The target is a CinA C-terminal domain-containing protein from Chloroflexota.

Target sequence: MEQKILAEKVARLLAGRKWILGTVECGVKGVVSHQIFDTPHGPTVLGNSLIVDSVTEAIGLLDLPRSQFKKAGYFSLKAARAAAREGRTFLRANLCLVVWTPSDDDDSKERQSAHIALNTGSQALSRTIHYERSDEQATAQLIVQALDMMQQALSWS

Starting minibinder sequence: MARELLVAEVPASEIEEFIARIAERPSGPVLVYIDVPRRRAREVFLLVRDAVEEYRRRGYTGLNAILVSRDSGIYLVVYRRRRR

The predicted pose of the binder on its target:
Amino acid sequence: MEQKILAEKVARLLAGRKWILGTVECGVKGVVSHQIFDTPHGPTVLGNSLIVDSVTEAIGLLDLPRSQFKKAGYFSLKAARAAAREGRTFLRANLCLVVWTPSDDDDSKERQSAHIALNTGSQALSRTIHYERSDEQATAQLIVQALDMMQQALSWS
Amino acid sequence: MARELLVAEVPASEIEEFIARIAERPSGPVLVYIDVPRRRAREVFLLVRDAVEEYRRRGYTGLNAILVSRDSGIYLVVYRRRRR
């Protein structure tokens, strides 16, 4: 599987750096951390995680400054980036990956997207993923994009 | 590939001792569910995180603090550190 090969590569890169991965995953039941854990290096490189139902819960757990998100909203790239930055410290990680999904209360158009962000202390990357109809394909796309972002960050020297 | 699932209700005052028992088990992967109320999830997670990080500084690997909000619980993934 493409996801398995990419996850093994990411875990190997983390292991080579002796880095710990932390994740904050909203609305996706820990699919990214699961992919990493299910690799030979996974148990060594996967650290602490928050697997929550909504971005509002993540914001509360991380104690993010809610006033900074009044205009952009809690489901926003700005909030996802803040979660990656603060989550890195909160989880005691070298790299923090965030999956940020809309709630049932968001507009139907927003419900067809997700934000992914990561932070390593020296790098901050983020993407917005748009998907159409397939929930299974959307989940697979989300996993591949998250793993690819981590590979990109870990491959820079 | 065999996993053990352990379910525990652990008072906050006993979290550190409980984590110590789990971290020093010689067996392979064990999933432990610590059942706490949702409103205390952050408090208990921080206690579990700090205990887990202490063992990571001692060289243990595979010990993780994972908060899963669906059931207001905190899951630990415990992995044997020693190769022998």
């Amino acid at each position: 599987m493409e996801q398995k090969i990419l996850a093994e590569k990411v875990a190997r890169l983390l292991a080579g750096r002796k880095w710990i991965l932390g994740t904050v995953e909203c609305g996706v039941k820990g699919v990214v951390s699961h992919q990493i854990f299910d690799t030979p290096h996974g148990p060594t490189v996967l650290g602490n995680s928050l697997i929550v139902d909504s971005v509002t819960e993540a914001i509360g757990l991380l104690d993010l400054p809610r006033s900074q998100f009044k205009k952009a909203g809690y489901f926003s790239l700005k909030a996802a980036r803040a979660a990656a930055r603060e989550g890195r410290t909160f989880l005691r990680a070298n790299l923090c990956l965030v999956v940020w999904t809309p709630s049932d209360d968001d507009d139907s158009k927003e419900r067809q997207s997700a934000h992914i962000a990561l932070n390593t202390g020296s790098q901050a990357l983020s993407r917005t993923i748009h998907y159409e109809r397939s929930d299974e394909q959307a989940t697979a796309q989300l996993i591949v994009q998250a793993l690819d972002m981590m590979q990109q960050a870990l491959s820079w020297s | 590939m065999a996993r053990e699932l352990l379910v525990a209700e652990v008072p906050a005052s006993e979290i550190e001792e409980f984590i110590a028992r789990i971290a020093e088990r010689p067996s392979g992967p064990v999933l432990v569910y610590i059942d706490v109320p949702r409103r205390r999830a952050r408090e208990v997670f921080l206690l579990v995180r700090d205990a887990v990080e202490e063992y990571r500084r001692r060289g243990y690997t595979g010990l993780n603090a994972i908060l899963v909000s669906r059931d207001s619980g905190i899951y630990l993934v415990v992995y044997r550190r020693r190769r022998r």

All structures and binding effects here are computed rather than measured, and may be mistaken.

The first mutant changes the binder from L to E at position 46, L to M at 67, V to I at 68 and R to E at 70. The original residues lie against target F90, L61, I51 and K29, respectively. One would expect this mutant to bind more weakly than the starting design, which remains the reference. Methionine keeps the backbone pairing but touches target L50 instead of L61, and glutamate may be a poor partner for the aromatic F90.

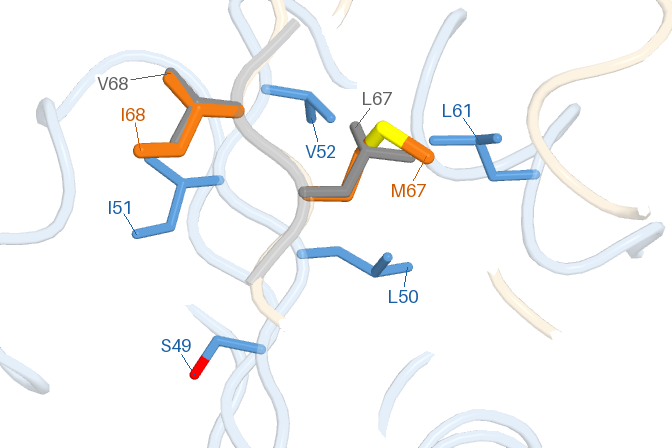
L to M at 67 and V to I at 68 near target L50, I51 and L61, with old side chains gray, new ones orange and target residues blue. Here and below, any dashes link polar atoms that lie close in one sampled model; only those that persist from model to model count as bonds in the text.

The next mutant alters the binder's second helix: F to L at position 45, L to I at 46, E to D at 53 and R to M at 56. Phenylalanine contacts target L50, F90 and L91, while the others reach F90, N48, R92 and I20. It is predicted to be much the weaker binder. Leucine at 45 touches target L61 instead, suggesting lost hydrophobic packing that the aspartate's new salt bridge to R92 cannot offset.

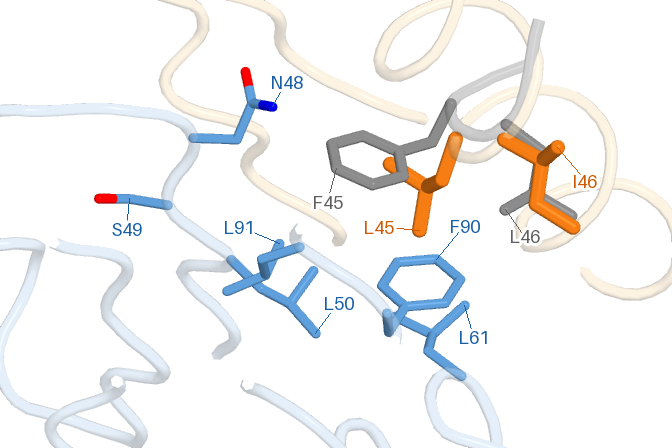
F to L at 45 and L to I at 46 near target L50, L61, F90 and L91.

Another combines T to V at position 61, G to I at 62, I to L at 66 and R to K at 70, replacing neighbors of target T44, P43, I51 and K29, respectively. With these made, the binder is expected to grip far more loosely. Its loop loses both T44 and the backbone hydrogen bond to P43, perhaps because glycine permits a conformation that isoleucine resists.

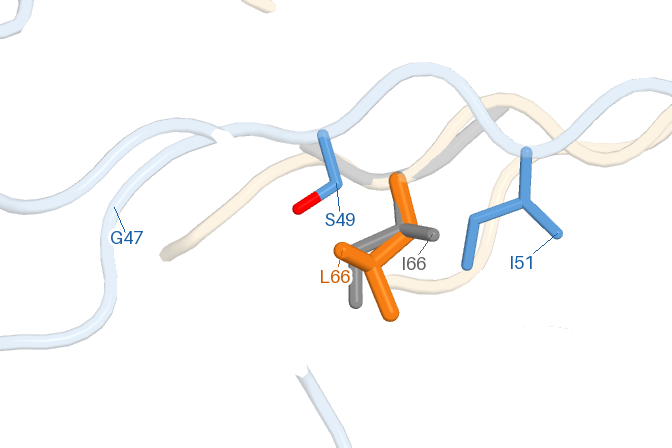
I to L at 66 near target S49 and I51.

R to H at position 38 replaces a salt-bridge partner of target E57, while A to M at 65, L to F at 67 and V to Y at 68 enlarge strand residues touching target N48, L61 and I51. Together they produce a large predicted loss in binding. Strand pairing survives, so the lost E57 bridge and lost packing between position 67 and L61 are plausible causes.

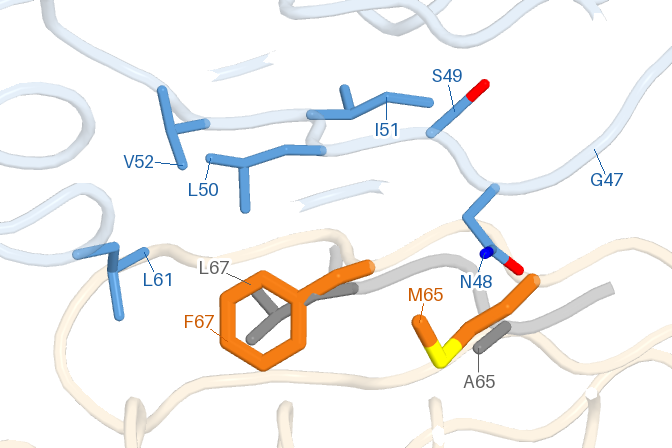
L to F at 67 and A to M at 65 near target N48, S49, I51 and L61.

P to L at position 29 alters a first-strand residue with no stable target contact. Predicted affinity decreases. Leucine only grazes target F37, and binder R57 now approaches the like-charged target R92, a possible but indirect explanation.

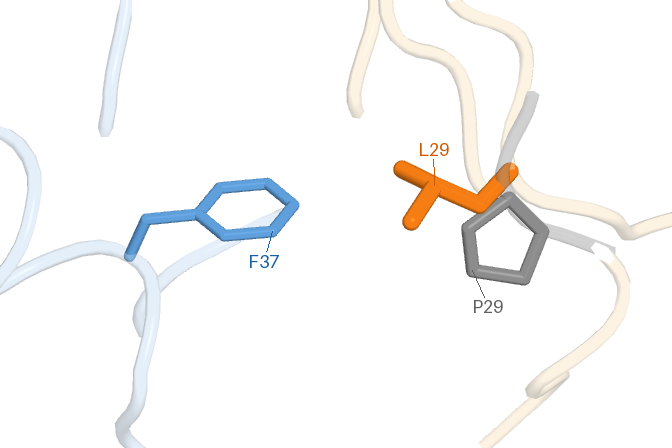
P to L at 29 near target F37.

The next mutant carries L to I at position 46, E to A at 53, G to M at 62 and S to F at 69. Leucine touches target F90, glutamate hydrogen-bonds to N48, glycine to P43, and serine to I51, D53 and E57. The combination probably impairs binding severely. Phenylalanine rests against target V52, E57 and L61, but of those bonds only the backbone link to I51 remains, suggesting that bulk poorly replaces polar contacts.

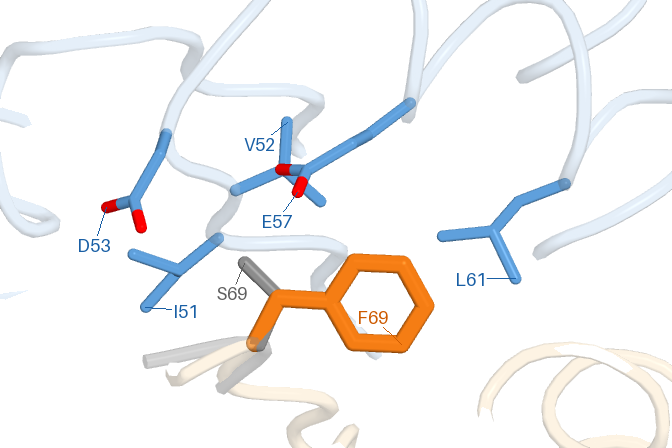
S to F at 69 near target V52, D53, E57 and L61.

R to A at position 42 and R to N at 49 come with T to V at 61 and A to G at 65. The arginines hydrogen-bond to the target backbone at L61 and F90, threonine touches T44, and alanine pairs with S49. One would expect far weaker binding. No reliable bound arrangement emerges, possibly because helix anchors disappear while glycine loosens the strand.

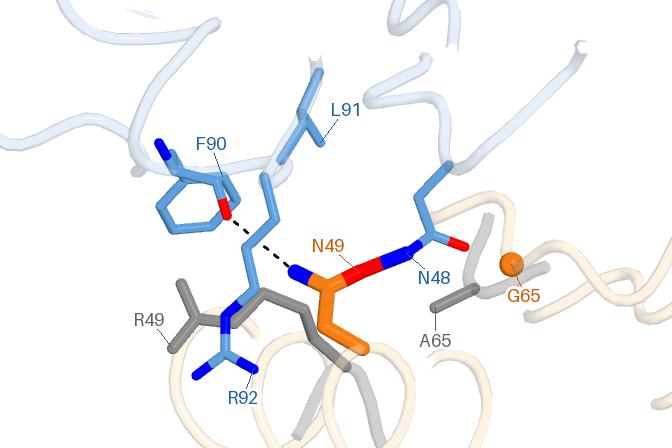
R to N at 49 and A to G at 65, with target N48, F90 and R92.

I to Q at position 66 changes a strand residue lying against target S49 and I51. This mutant is predicted to be the stronger binder and becomes the reference. Glutamine keeps the same neighbors, so the contacts do not explain the gain, although its amide may suit a partly polar surface.

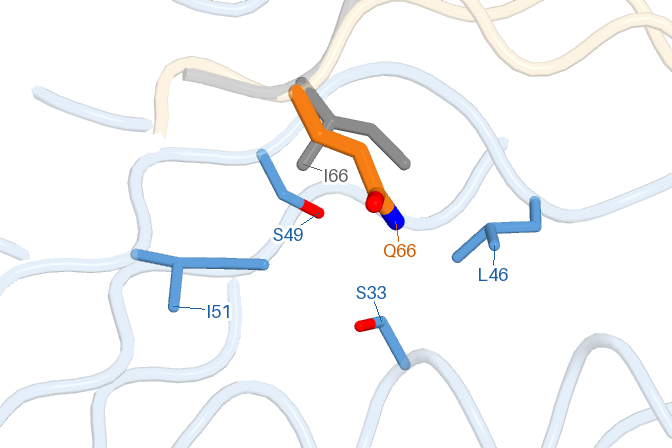
I to Q at 66 near target S33, S49 and I51.

F to N at position 45 replaces the ring nestled among target L50, F90 and L91. Once it is made, the binder is expected to grip far more loosely, and it cannot be placed on the target with confidence. As the only mutation, it strongly suggests that this patch needs a large nonpolar partner.

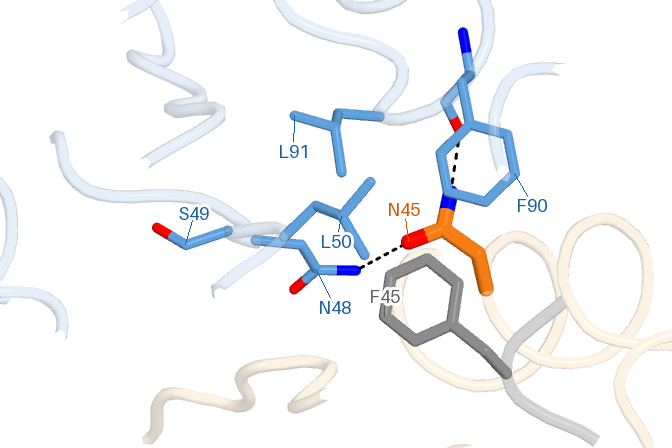
F to N at 45, with target L50, F90 and L91.

R to L at position 42, R to I at 49, A to L at 65 and Q to F at 66 replace partners of target L61, F90, N48 and I51, respectively. Introduced into the reference, they produce a large computed loss in binding. The bound arrangement is uncertain; the nonpolar replacements cannot supply the arginines' side-chain hydrogen bonds and may crowd the strand.

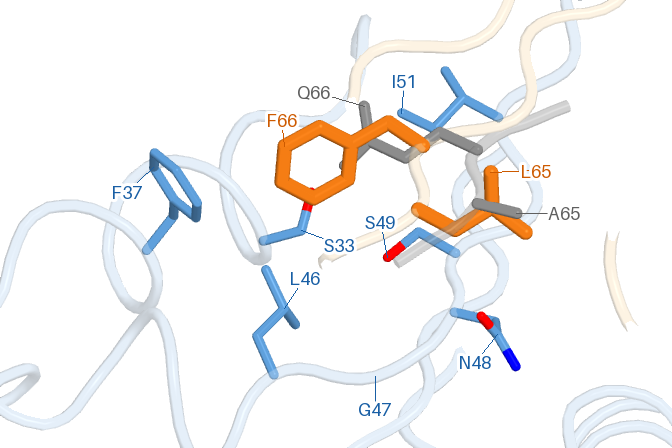
Q to F at 66 and A to L at 65, with target N48, S49 and I51.

Next come L to E at position 46, N to A at 64, Q to L at 66 and V to G at 68, where the reference touches target F90, G47, S49 and I51. Predicted affinity falls sharply. Binder positions 64, 66 and 68 adopt the backbone pairing previously made by 65, 67 and 69. The strand thus appears to slip by one residue, which may be costly.

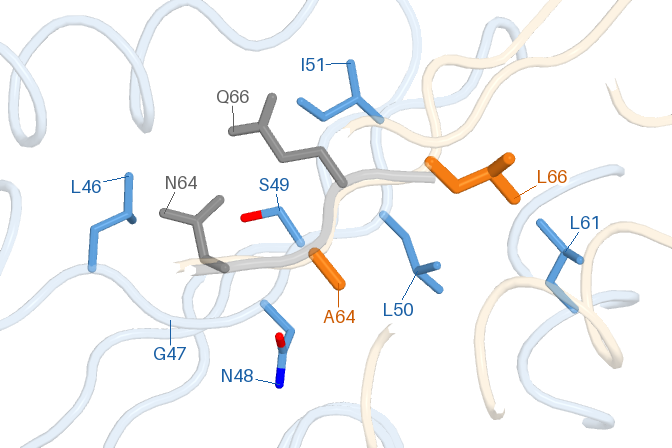
Q to L at 66 and N to A at 64 near target N48, S49, L50 and I51.

Another mutant has V to F at position 52, E to Q at 53, N to S at 64 and Q to L at 66. Valine grazes target N48, glutamate hydrogen-bonds to it, asparagine touches G47, and glutamine meets S49 and I51. These mutations probably impair binding greatly. Position 53 now bonds to target R92, serine bonds to the L46 and G47 backbone, and phenylalanine gains no packing. The contacts offer no clear cause.

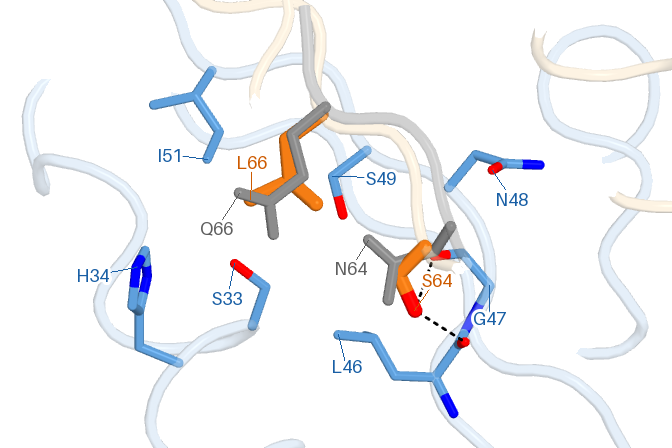
Q to L at 66 and N to S at 64 near target L46, G47, S49 and I51.

R to Q at position 49, Q to L at 66, L to A at 67 and R to K at 81 are tested together. The outgoing residues touch target F90 and R92, S49 and I51, L50 and L61, and, faintly, P40 and P43. One would expect weaker binding than the reference. The new glutamine keeps the F90 bond and adds one to N48, but alanine no longer reaches L50 or L61, which may outweigh that gain.

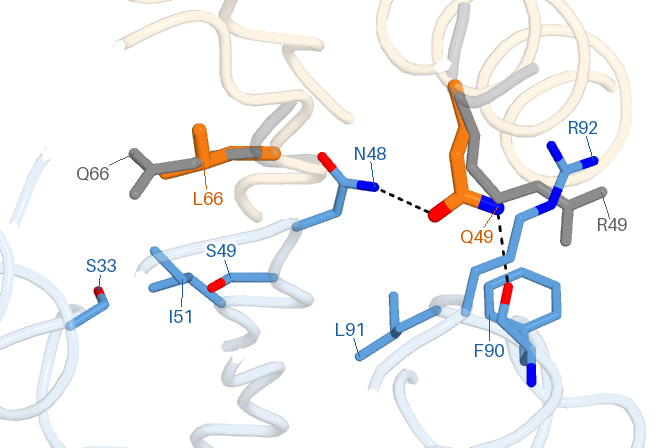
R to Q at 49 and Q to L at 66 near target N48, I51, F90 and L91.

L to I at position 46, now alone, reshapes a side chain touching target F90. The mutant is predicted to be neither stronger nor weaker, and the reference keeps leucine. Isoleucine preserves the contact, suggesting that the earlier mutants containing it suffer mainly from their other mutations.

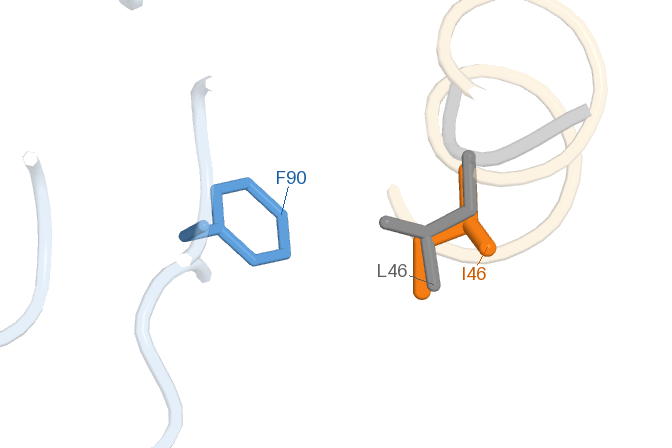
L to I at 46 near target F90.

The next mutant combines E to V at position 53, T to E at 61, N to G at 64 and V to R at 77. Beforehand, position 53 contacts target N48 and R92, 61 skims P43 and T44, 64 touches G47, and 77 has no lasting contact. The binder is now expected to grip more tightly, and all four mutations enter the reference. Valine still meets target R92, while the other new residues touch little or nothing. Binder A65 and Y79 gain hydrogen bonds to the target backbone at G47 and L46, although binder D50 loses its salt bridge to R92. Glycine may allow a closer approach, but no mutation can be credited alone.

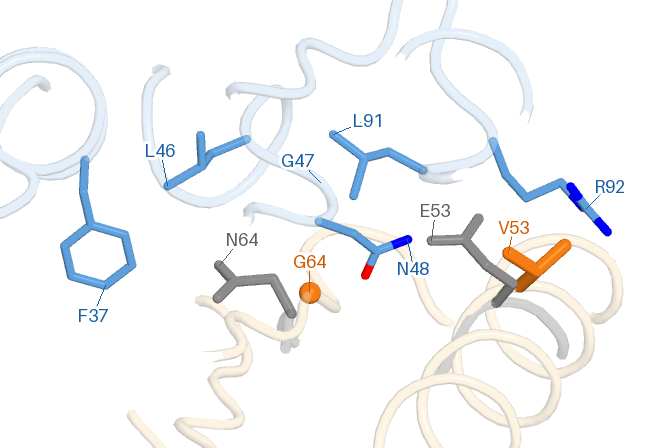
N to G at 64 and E to V at 53 near target L46, G47, N48 and R92.

A to I at position 65 and L to E at 67 alter the paired strand, while Y to R at 79 and R to K at 81 replace residues touching target F37, L46 and P43. They produce a large predicted loss in binding. Position 79 keeps only F37, lysine loses P43, and backbone pairing at 65 and 67 disappears. A charge facing the nonpolar target L50 and L61 plausibly contributes.

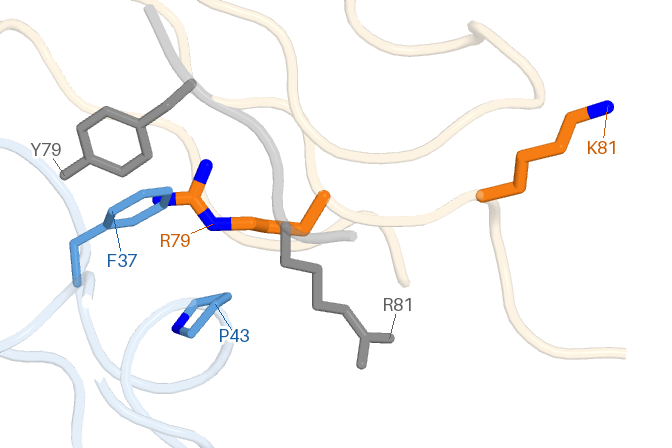
Y to R at 79 and R to K at 81 near target F37 and P43, with the old binder laid onto the new pose.

V to A at position 52 shortens a helix residue that only brushes target N48. Predicted affinity decreases. That contact vanishes, as do the links from binder R38 to target E57 and from binder A65 to target G47. Valine may help seat the helix within the binder's own fold.

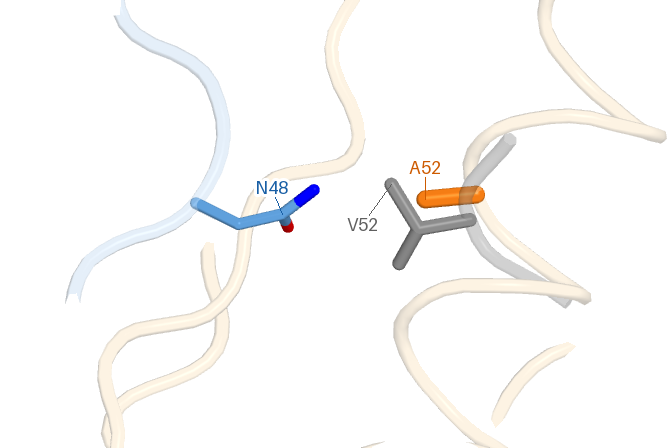
V to A at 52 near target N48.

The best design, predicted to bind far better than the start, therefore carries E to V at position 53, T to E at 61, N to G at 64, I to Q at 66 and V to R at 77.

Final sequence: MARELLVAEVPASEIEEFIARIAERPSGPVLVYIDVPRRRAREVFLLVRDAVVEYRRRGYEGLGAQLVSRDSGIYLRVYRRRRR

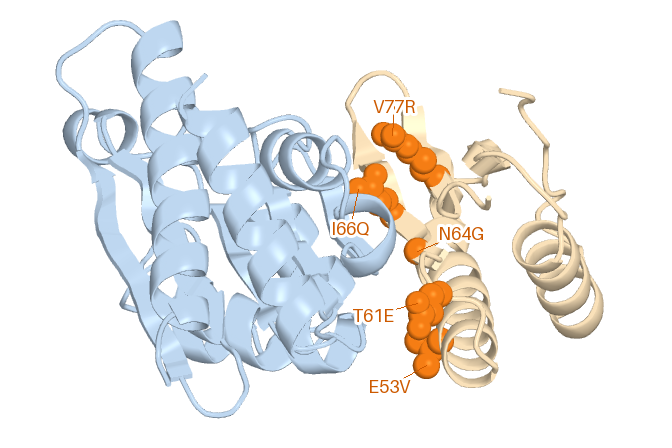
The final complex, with the target pale blue, the binder pale orange and side chains that differ from the start as orange spheres.

The predictions favor a binder whose strand at positions 65 to 69 pairs with the target backbone from G47 to I51. They favor a small alanine at 65, glutamine at 66 (which hydrogen-bonds to target S33 in the final model), leucine at 67 against L50 and L61, and serine at 69 bonding to E57. On the helix, they favor phenylalanine at 45 against target L50, F90 and L91, leucine or isoleucine at 46, and valine at 52. Arginines at 38, 42 and 49 and tyrosine at 79 supply polar anchors, while valine at 53 and glycine at 64 are favored as part of a group.

The models disfavor a small polar residue at 45, alanine at 52 and leucine in place of proline at 29. With less certainty, because these mutations come in combinations, they also disfavor bulk at 62, 65 or 69, a charged or shortened side chain at 67, and removal of the helix's anchoring arginines.